Reading an antibody interface on a response regulatory domain

A tryptophan, with its broad, flat indole ring, stands out on one helix of this target, a response regulatory domain-containing protein from Planctomycetota. Beside it lie a tyrosine, several acidic side chains and a proline-bearing loop. The binder is an antibody Fv, and its VH and VL chains are each numbered sequentially as shown.

Target sequence: MSMKIMIVDPDWYFLSQARGILEDCGHQVAQQSDPAEAMERAAQWRPDVILANVELPEVSDGELLGQFAAIRPRPAILLVSALDRFDKAWHAWQRGGDEVLFKPILHPSELHVAIRVARENALCPEKRPAADRFPLAISA

Starting design: VH: EVQLLESGGGLVQPGGSLRLSCAASGFTFSKHIMTWVRQAPGKGLEWVSSIQPGSSKTYYADSVKGRFTISRDNSKNTLYLQMNSLRAEDTAVYYCAKEPGIIGGTYTDGLWGRGTLVTVSS VL: DIQMTQSPSSLSASVGDRVTITCRASQSISLQLNWYQQKPGKAPKLLIYAASRLQSGVPSRFSGSGSGTDFTLTISSLQPEDFATYYCQQYFRIPLTFGQGTKLEIK

Modelled complex:
């Protein structure tokens, strides 16, 4: 089904790649590299899914995640992280988000699966997966 | 076999124009980020412009913004660079590059063409 | 803009040597770093993307490591065909930027 998907990530390459994967399936994609503008745009456009990069301080401290979760209807929130940033991913996960996707993506299905899981978890928050998504960050 | 072949370089006077072409084959051209990079004689590499896959979203270095236009024709598997108001400092070898990508299910390596020389001289 | 600084600017080494080239970004670029090899009169060749992932056909003696701001290209046992200029490049934010290059020469 066609969805509205907003990507809040300063990573030029990830934005370009993810946009291509999602538009190839008929989704509408909005790119937002600046978190300061992201909430205003999300409130106006009302995305079905928001991808949010944990390297952004506003995401990792949970402030922006709380603002996104207040939008009605509530978007699913997919956290995006580089593999070397387990600490930030874990920190953001503890504060919200419905699923996490680790970069780099090696197959387009990783993105589609992560989005589907995020949407399911947004409906049933008590089923969020636990620590096995953050091996090194948890053990430190 | 992925191939990129640039053409359209040559000698031009300051203030003149050139259009560079890059013929692509061996990959799904429309699904990949394409980039122009230049190298002045004896100098390092300088990013010039990039274009996103399947869209008109374009990006330019400040040194060329307003003078150069990147475009793509996905039906002809061809990348273009329209260069207007050329200056002596635009003299360089211009390389066409495909960024690495996985759009469409299969990862493909990044690759550069052989380059085409642009000389801006009175 | 993100500045990329390579070290050293030039390096002399013998066949069989272990060679290390470093690249520092002025701000975090996560893992979004490429390494290129360029021989005189030739186009650059992408060796490594995403800091550590080898392109097809690149010999296993090449490796990349690092994240954030500090990155390293290592050649474990230098071969005659490895004498070239090496560039790092970030692709995290526009404008995309290259290091100034490291020329690797035969000793």
């Amino acid at each position: 089904m066609s969805m509205k998907i907003m990507i809040v990530d300063p990573d030029w390459y990830f934005l370009s790649q993810a946009r291509g994967i999602l538009e190839d399936c008929g989704h509408q994609v909005a790119q937002q590299s600046d978190p300061a503008e992201a909430m205003e745009r999300a409130a106006q456009w009302r995305p079905d899914v928001i991808l949010a990069n944990v390297e952004l301080p506003e995401v990792s401290d949970g402030e922006l995640l709380g603002q996104f979760a207040a939008i009605r209807p509530r978007p699913a929130i997919l956290l995006v992280s580089a593999l070397d940033r387990f600490d930030k991913a874990w920190h953001a996960w503890q504060r919200g988000g419905d699923e996490v996707l680790f970069k780099p993506i090696l197959h387009p299905s990783e993105l589609h699966v992560a989005i589907r899981v995020a949407r399911e978890n947004a409906l049933c928050p008590e089923k969020r997966p636990a620590a096995d998504r953050f091996p090194l960050a948890i053990s430190a | 076999e992925v191939q990129l072949l640039e053409s359209g370089g040559g000698l031009v006077q300051p203030g003149g124009s050139l259009r560079l072409s890059c013929a692509a084959s061996g990959f799904t051209f429309s699904k990949h980020i394409m980039t122009w990079v230049r190298q002045a004689p004896g100098k390092g590499l300088e990013w010039v412009s990039s274009i996103q896959p399947g869209s008109s979203k374009t990006y330019y270095a400040d040194s060329v913004k307003g003078r150069f236009t990147i475009s793509r024709d996905n039906s002809k598997n061809t990348l273009y660079l329209q260069m207007n108001s050329l200056r002596a400092e635009d003299t360089a070898v211009y390389y066409c590059a495909k960024e690495p990508g996985i759009i469409g299910g299969t990862y493909t390596d990044g690759l550069w063409g052989r380059g085409t020389l642009v000389t801006v001289s009175s | 803009d993100i500045q990329m600084t390579q070290s050293p600017s030039s390096l002399s080494a013998s066949v069989g040597d272990r060679v290390t080239i470093t690249c520092r970004a002025s701000q975090s670029i996560s893992l979004q770093l490429n390494w290129y090899q360029q021989k005189p009169g030739k186009a650059p060749k992408l060796l490594i993307y995403a800091a550590s992932r080898l392109q097809s056909g690149v010999p296993s003696r090449f490796s990349g490591s690092g994240s954030g701001t500090d990155f390293t290209l290592t050649i474990s046992s230098l071969q005659p065909e490895d004498f070239a200029t090496y560039y790092c490049q970030q692709y995290f934010r526009i404008p995309l930027t290259f290091g100034q290059g490291t020329k690797l020469e035969i000793k």

Every structure and binding outcome here comes from computation, and none from measurement. Binder residues always carry VH or VL, and residues without a prefix belong to the target.

In the starting model, that tryptophan, Trp12, is surrounded by VH Ile33, Ser50 and Tyr59 and by VL Tyr91, Phe92, Ile94 and Leu96. Farther along the helix, Asp24 forms a salt bridge with VH Lys31. Each mutant is made from the current lead and compared with it, beginning with the starting design.

What happens when VH I33W in CDR-H1 is paired with VL Q32N in CDR-L1? The modelled interaction gets much weaker. VH Ile33 lies against Trp12, Tyr13 and Ser16, and VL Gln32 hydrogen-bonds to Asp11. The mutant cannot be placed reliably, so its contacts are unknown. Tryptophan may crowd the helix, or the shorter asparagine may fall short of Asp11.

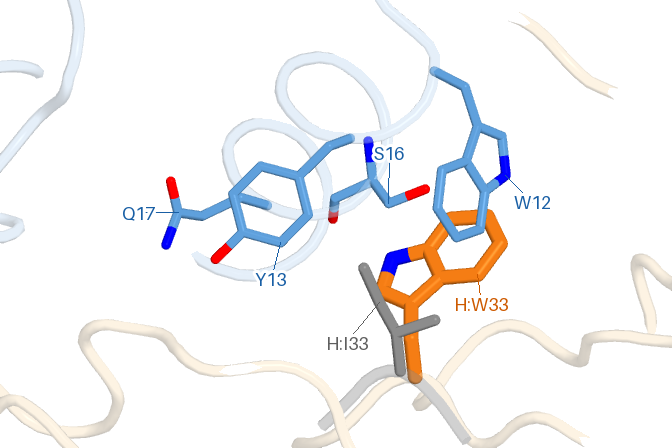
VH I33W overlaid on the starting pose near Trp12, Tyr13 and Ser16, with the old side chain gray, the new one orange and target residues blue. Each close-up shows one of several predicted models, with close polar atoms joined by dashes; some don't hold up in repeat predictions, and the text doesn't count them.

How does VL L96Y in CDR-L3 fare? The calculation disfavors it. The leucine rests against Trp12, and with tyrosine no dependable pose emerges. A longer, rigid ring with a polar tip plausibly fits this space less well than a compact aliphatic side chain.

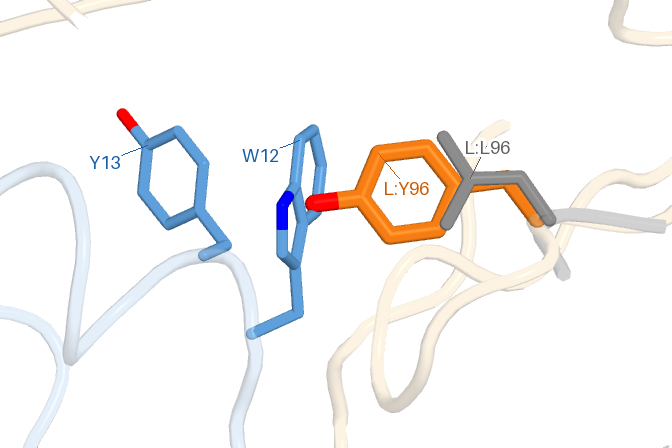
VL L96Y overlaid on the starting pose beside Trp12 and Tyr13.

What about VL Y91F with VL R93K, both in CDR-L3? This pair is heavily disfavored by the calculation. VL Tyr91 contacts Trp12 and Tyr13, while VL Arg93 only grazes Pro10 and Trp12. The substitutions keep the ring and the positive charge, yet the binding arrangement becomes uncertain. The old contacts do not explain so large a loss.

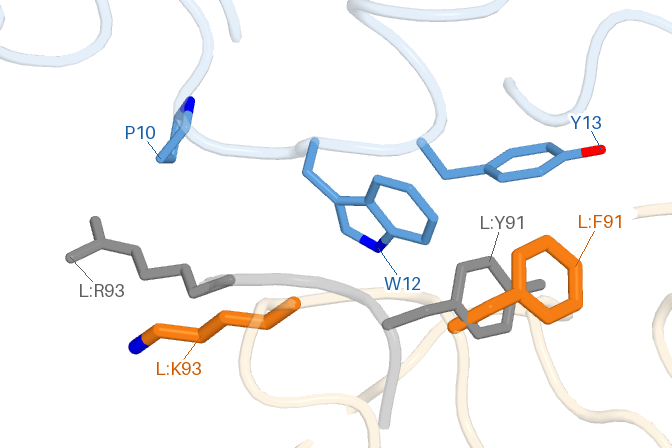
VL Y91F and R93K with Pro10, Trp12 and Tyr13.

Suppose VL Q32S in CDR-L1 is combined with VL L96K in CDR-L3: what follows? Predicted binding weakens sharply, and the model settles on no clear pose. Serine may be too short to inherit the glutamine's hydrogen bond to Asp11, and lysine brings a charge where leucine offers Trp12 a nonpolar surface. Either could be responsible.

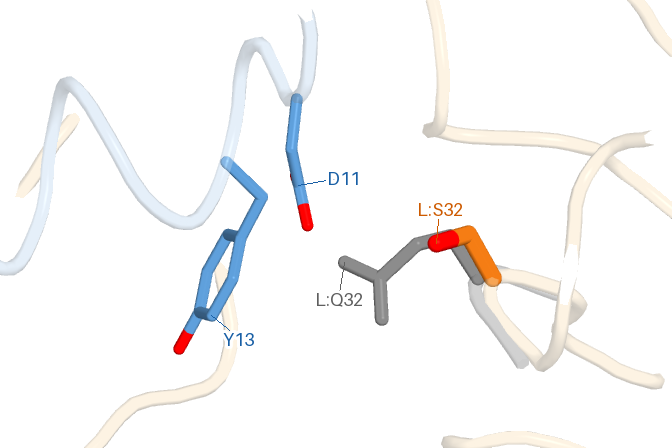
VL Q32S overlaid on the starting pose near Asp11 and Tyr13.

What does VL R93P do to CDR-L3? It makes the modelled interaction far weaker. The arginine has little contact with Pro10 and Trp12 to lose, but the mutant has no trustworthy pose. Proline restricts the backbone and removes its amide hydrogen, which might disturb the neighboring VL Phe92 and its backbone hydrogen bond with Trp12.

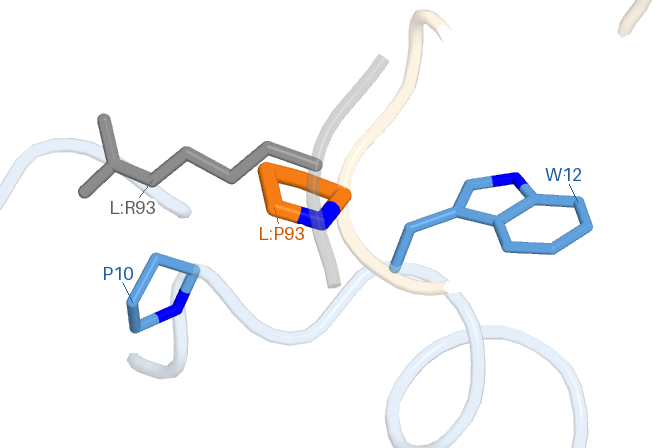
VL R93P overlaid on the starting pose beside Pro10 and Trp12.

How does the same loop respond to VL Y91R? The modelled interaction gets stronger, and this mutant becomes the current lead. Arginine lies against Trp12 and Tyr13 as the tyrosine did, and its flat guanidinium group is generally a good partner for aromatic rings. Elsewhere, VH Ile102 gains backbone hydrogen bonds to Tyr13 and Gln17 and packing against Pro104. The VH Lys31 salt bridge to Asp24 and the VH Pro100 backbone bond to Tyr13 disappear, so the benefit may come from a wider rearrangement.

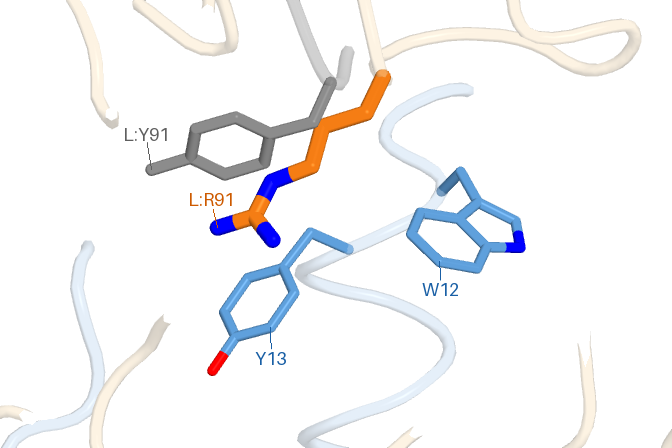
VL Y91R with Trp12 and Tyr13.

Where does VH S55K in CDR-H2, together with VL R91L, take the design? The calculation favors the pair, and both are carried forward. VL Leu91 gives up the arginine's packing on Trp12 but stays against Tyr13 and makes a backbone-to-backbone hydrogen bond with it. VH Lys55 just reaches Glu23, where the serine had no lasting contact.

The VH Lys31 salt bridge and VH Pro100 hydrogen bond return. VH Ile102 gains packing on Gln17 but loses its bond to Tyr13, and contacts of VH Tyr59 with Gln31 and VH Glu99 with Trp12 lapse. Neither substitution can claim the improvement alone.

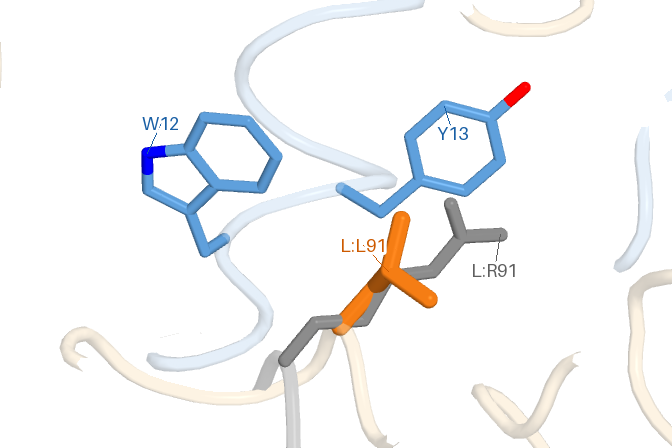
VL R91L with Trp12 and Tyr13.

What comes of VH I33W in CDR-H1 alongside VH P53A in CDR-H2? Computed binding is much weaker, with no reliable pose. VH Pro53 only brushes Gly20, though it may stiffen its loop. Tryptophan again replaces an isoleucine nestled against Trp12, Tyr13 and Ser16, which suggests crowding without isolating it as the cause.

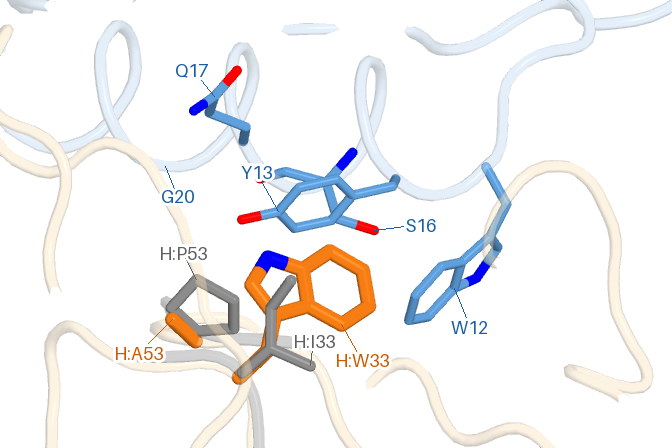
VH I33W and P53A overlaid on the lead's pose near Trp12, Tyr13, Ser16 and Gly20.

And what of VH I33M with VL F92W in CDR-L3? The calculation strongly disfavors this mutant and leaves its placement uncertain. Methionine is still nonpolar but lacks the branched shape that isoleucine presents to the helix. Tryptophan enlarges the VL Phe92 ring, which sits against Pro10 and Asp11. Shape may matter at either position.

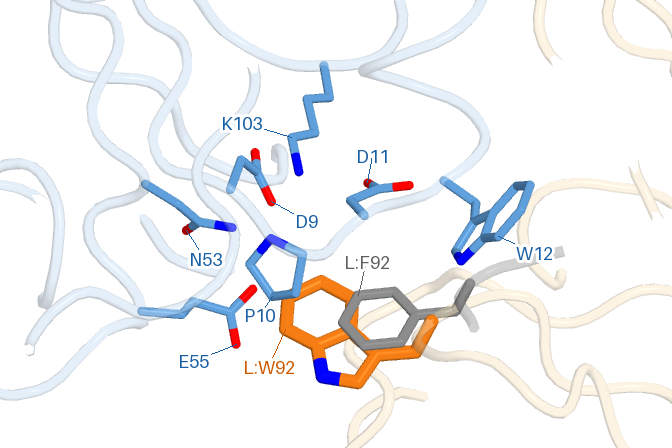
VL F92W with Pro10, Asp11, Trp12 and Glu55.

How do VH K57R in CDR-H2 and VH I102S in CDR-H3 work together? They strengthen the modelled interaction, giving a new current lead. VH Lys57 had no consistent contact, whereas the arginine forms a salt bridge with Glu23 and lies along Arg19, despite their like charges. VH Ser102 only skims Gln17 and Pro108, surrendering the isoleucine's packing there and on Ile21, Ile105, Leu106 and His107.

Meanwhile VL Arg53 gains packing on Pro104, and VH Ile33 loses its hold on Trp12. The salt bridge is a tempting explanation, but the smaller serine might also let the loops settle differently.

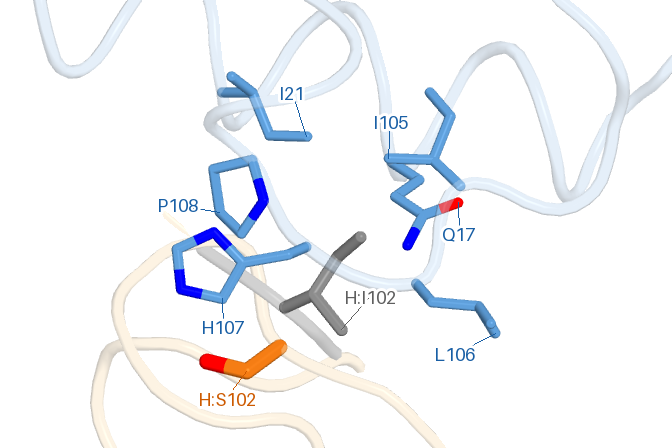
VH I102S with Gln17, Ile21, Ile105, Leu106, His107 and Pro108.

What is the effect of VL F92K in CDR-L3? The predicted interaction weakens greatly. Phenylalanine covers Pro10 and Asp11 while its backbone bonds to Trp12, and the lysine mutant yields no dependable pose. A positive charge might seem suited to Asp11, but the ring's flat surface appears to matter more.

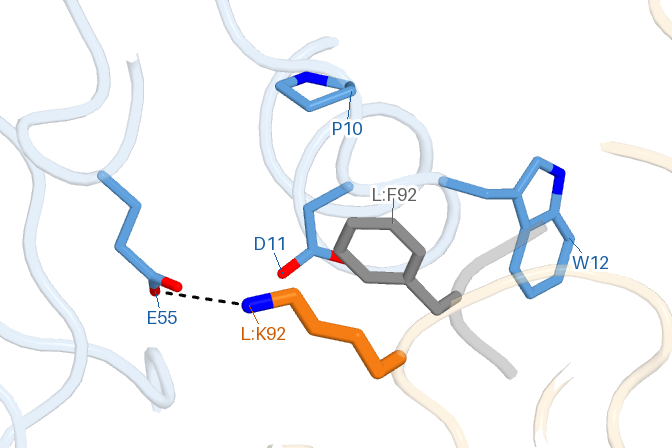
VL F92K with Pro10, Asp11, Trp12 and Glu55.

What happens with VH I103A in CDR-H3 and VL L31V in CDR-L1? The modelled interaction gets weaker. VH Ile103 spans Gln17, Gly20, Ile21 and Asp24, whereas alanine makes only glancing contact with Ile21, Asp24 and Pro108. VL Leu31 rests on Ala82, while valine merely grazes Ala82 and Asp84. VH Ser102 gains a hydrogen bond to the Leu106 backbone, apparently too little to offset the lost packing.

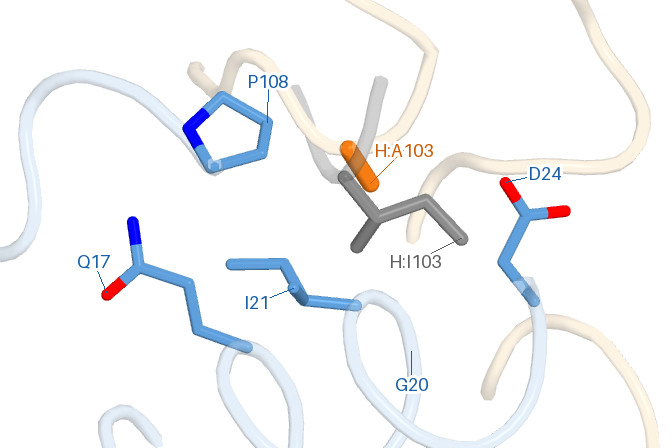
VH I103A with Gln17, Gly20, Ile21, Asp24 and Pro108.

How does CDR-H3 respond to VH G105A? Predicted binding is essentially unchanged, and the current lead keeps its glycine. The glycine's backbone hydrogen bond to His107 gives way to a light touch between alanine and Pro108, suggesting that this bond is not critical.

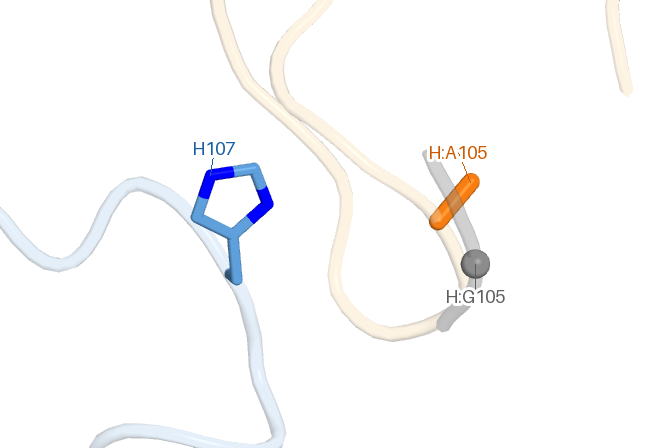
VH G105A with His107.

What does VH S50Y in CDR-H2 bring? A much weaker interaction, by the calculation. Serine and tyrosine both contact Trp12, but the binder shifts position and VH Ile33 loses its packing on Ser16. The large ring probably needs more room than this spot offers.

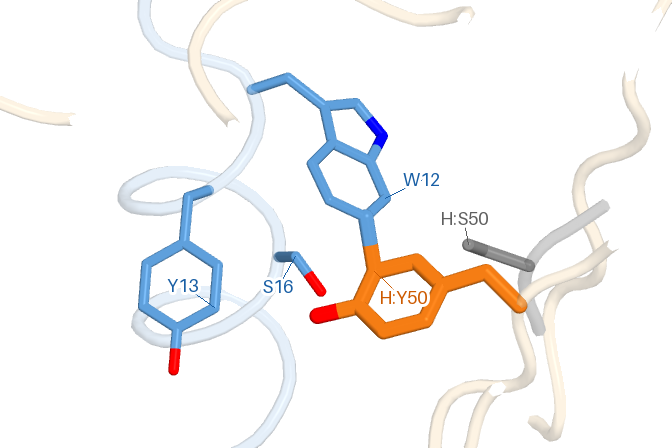
VH S50Y with Trp12, Tyr13 and Ser16.

How do VL R53K in CDR-L2 and VL I94L in CDR-L3 fare? They are strongly disfavored by the calculation. VL Lys53 keeps the arginine's contact with Pro104 but loses Leu106, and VL Leu94 meets Trp12 as the isoleucine did. VH Ser102 gains a hydrogen bond to the Leu106 backbone. These modest changes do not account well for the size of the drop.

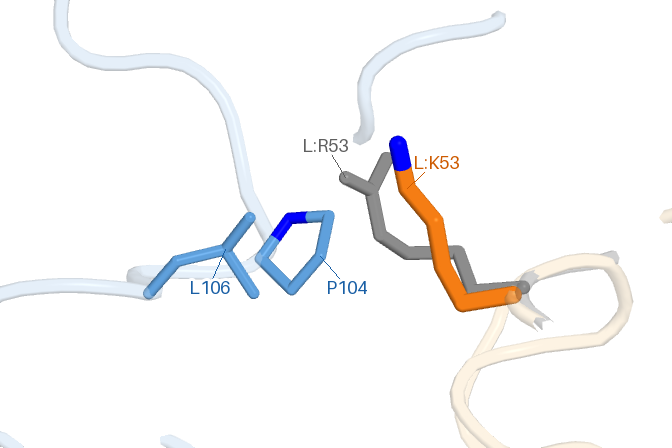
VL R53K with Pro104 and Leu106.

The best design overall carries VH S55K, K57R and I102S with VL Y91L. Its predicted binding is far stronger than that of the start, and its interface is modelled with confidence.

Final design: VH: EVQLLESGGGLVQPGGSLRLSCAASGFTFSKHIMTWVRQAPGKGLEWVSSIQPGKSRTYYADSVKGRFTISRDNSKNTLYLQMNSLRAEDTAVYYCAKEPGSIGGTYTDGLWGRGTLVTVSS VL: DIQMTQSPSSLSASVGDRVTITCRASQSISLQLNWYQQKPGKAPKLLIYAASRLQSGVPSRFSGSGSGTDFTLTISSLQPEDFATYYCQQLFRIPLTFGQGTKLEIK

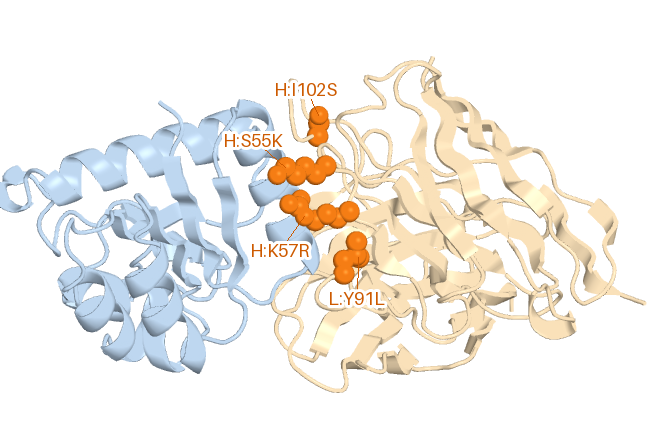
The final complex, with the target pale blue, the binder pale orange and side chains that differ from the start as orange spheres.

So what does this target want? The predictions favor a close-fitting enclosure around Trp12 and Tyr13, with a small residue at VH 50, a phenylalanine ring at VL 92 and leucine at VL 96. The best model also keeps Tyr59 and Ile33 in VH and Ile94 in VL there, with VL Gln32 reaching Asp11. VL 91 need not be aromatic, since both arginine and leucine appear in improved designs.

Farther out, the favored design meets Glu23 and Asp24 with positive side chains at VH 31, 55 and 57. It lays VH Ile103 along the helix and VL Arg53 over Pro104 and Leu106, while serine suffices at VH 102. Most of these preferences rest on paired substitutions or on modelled contacts alone. The clearest things to avoid, each disfavored by the calculation on its own, are tyrosine at VH 50 or VL 96, lysine at VL 92 and proline at VL 93.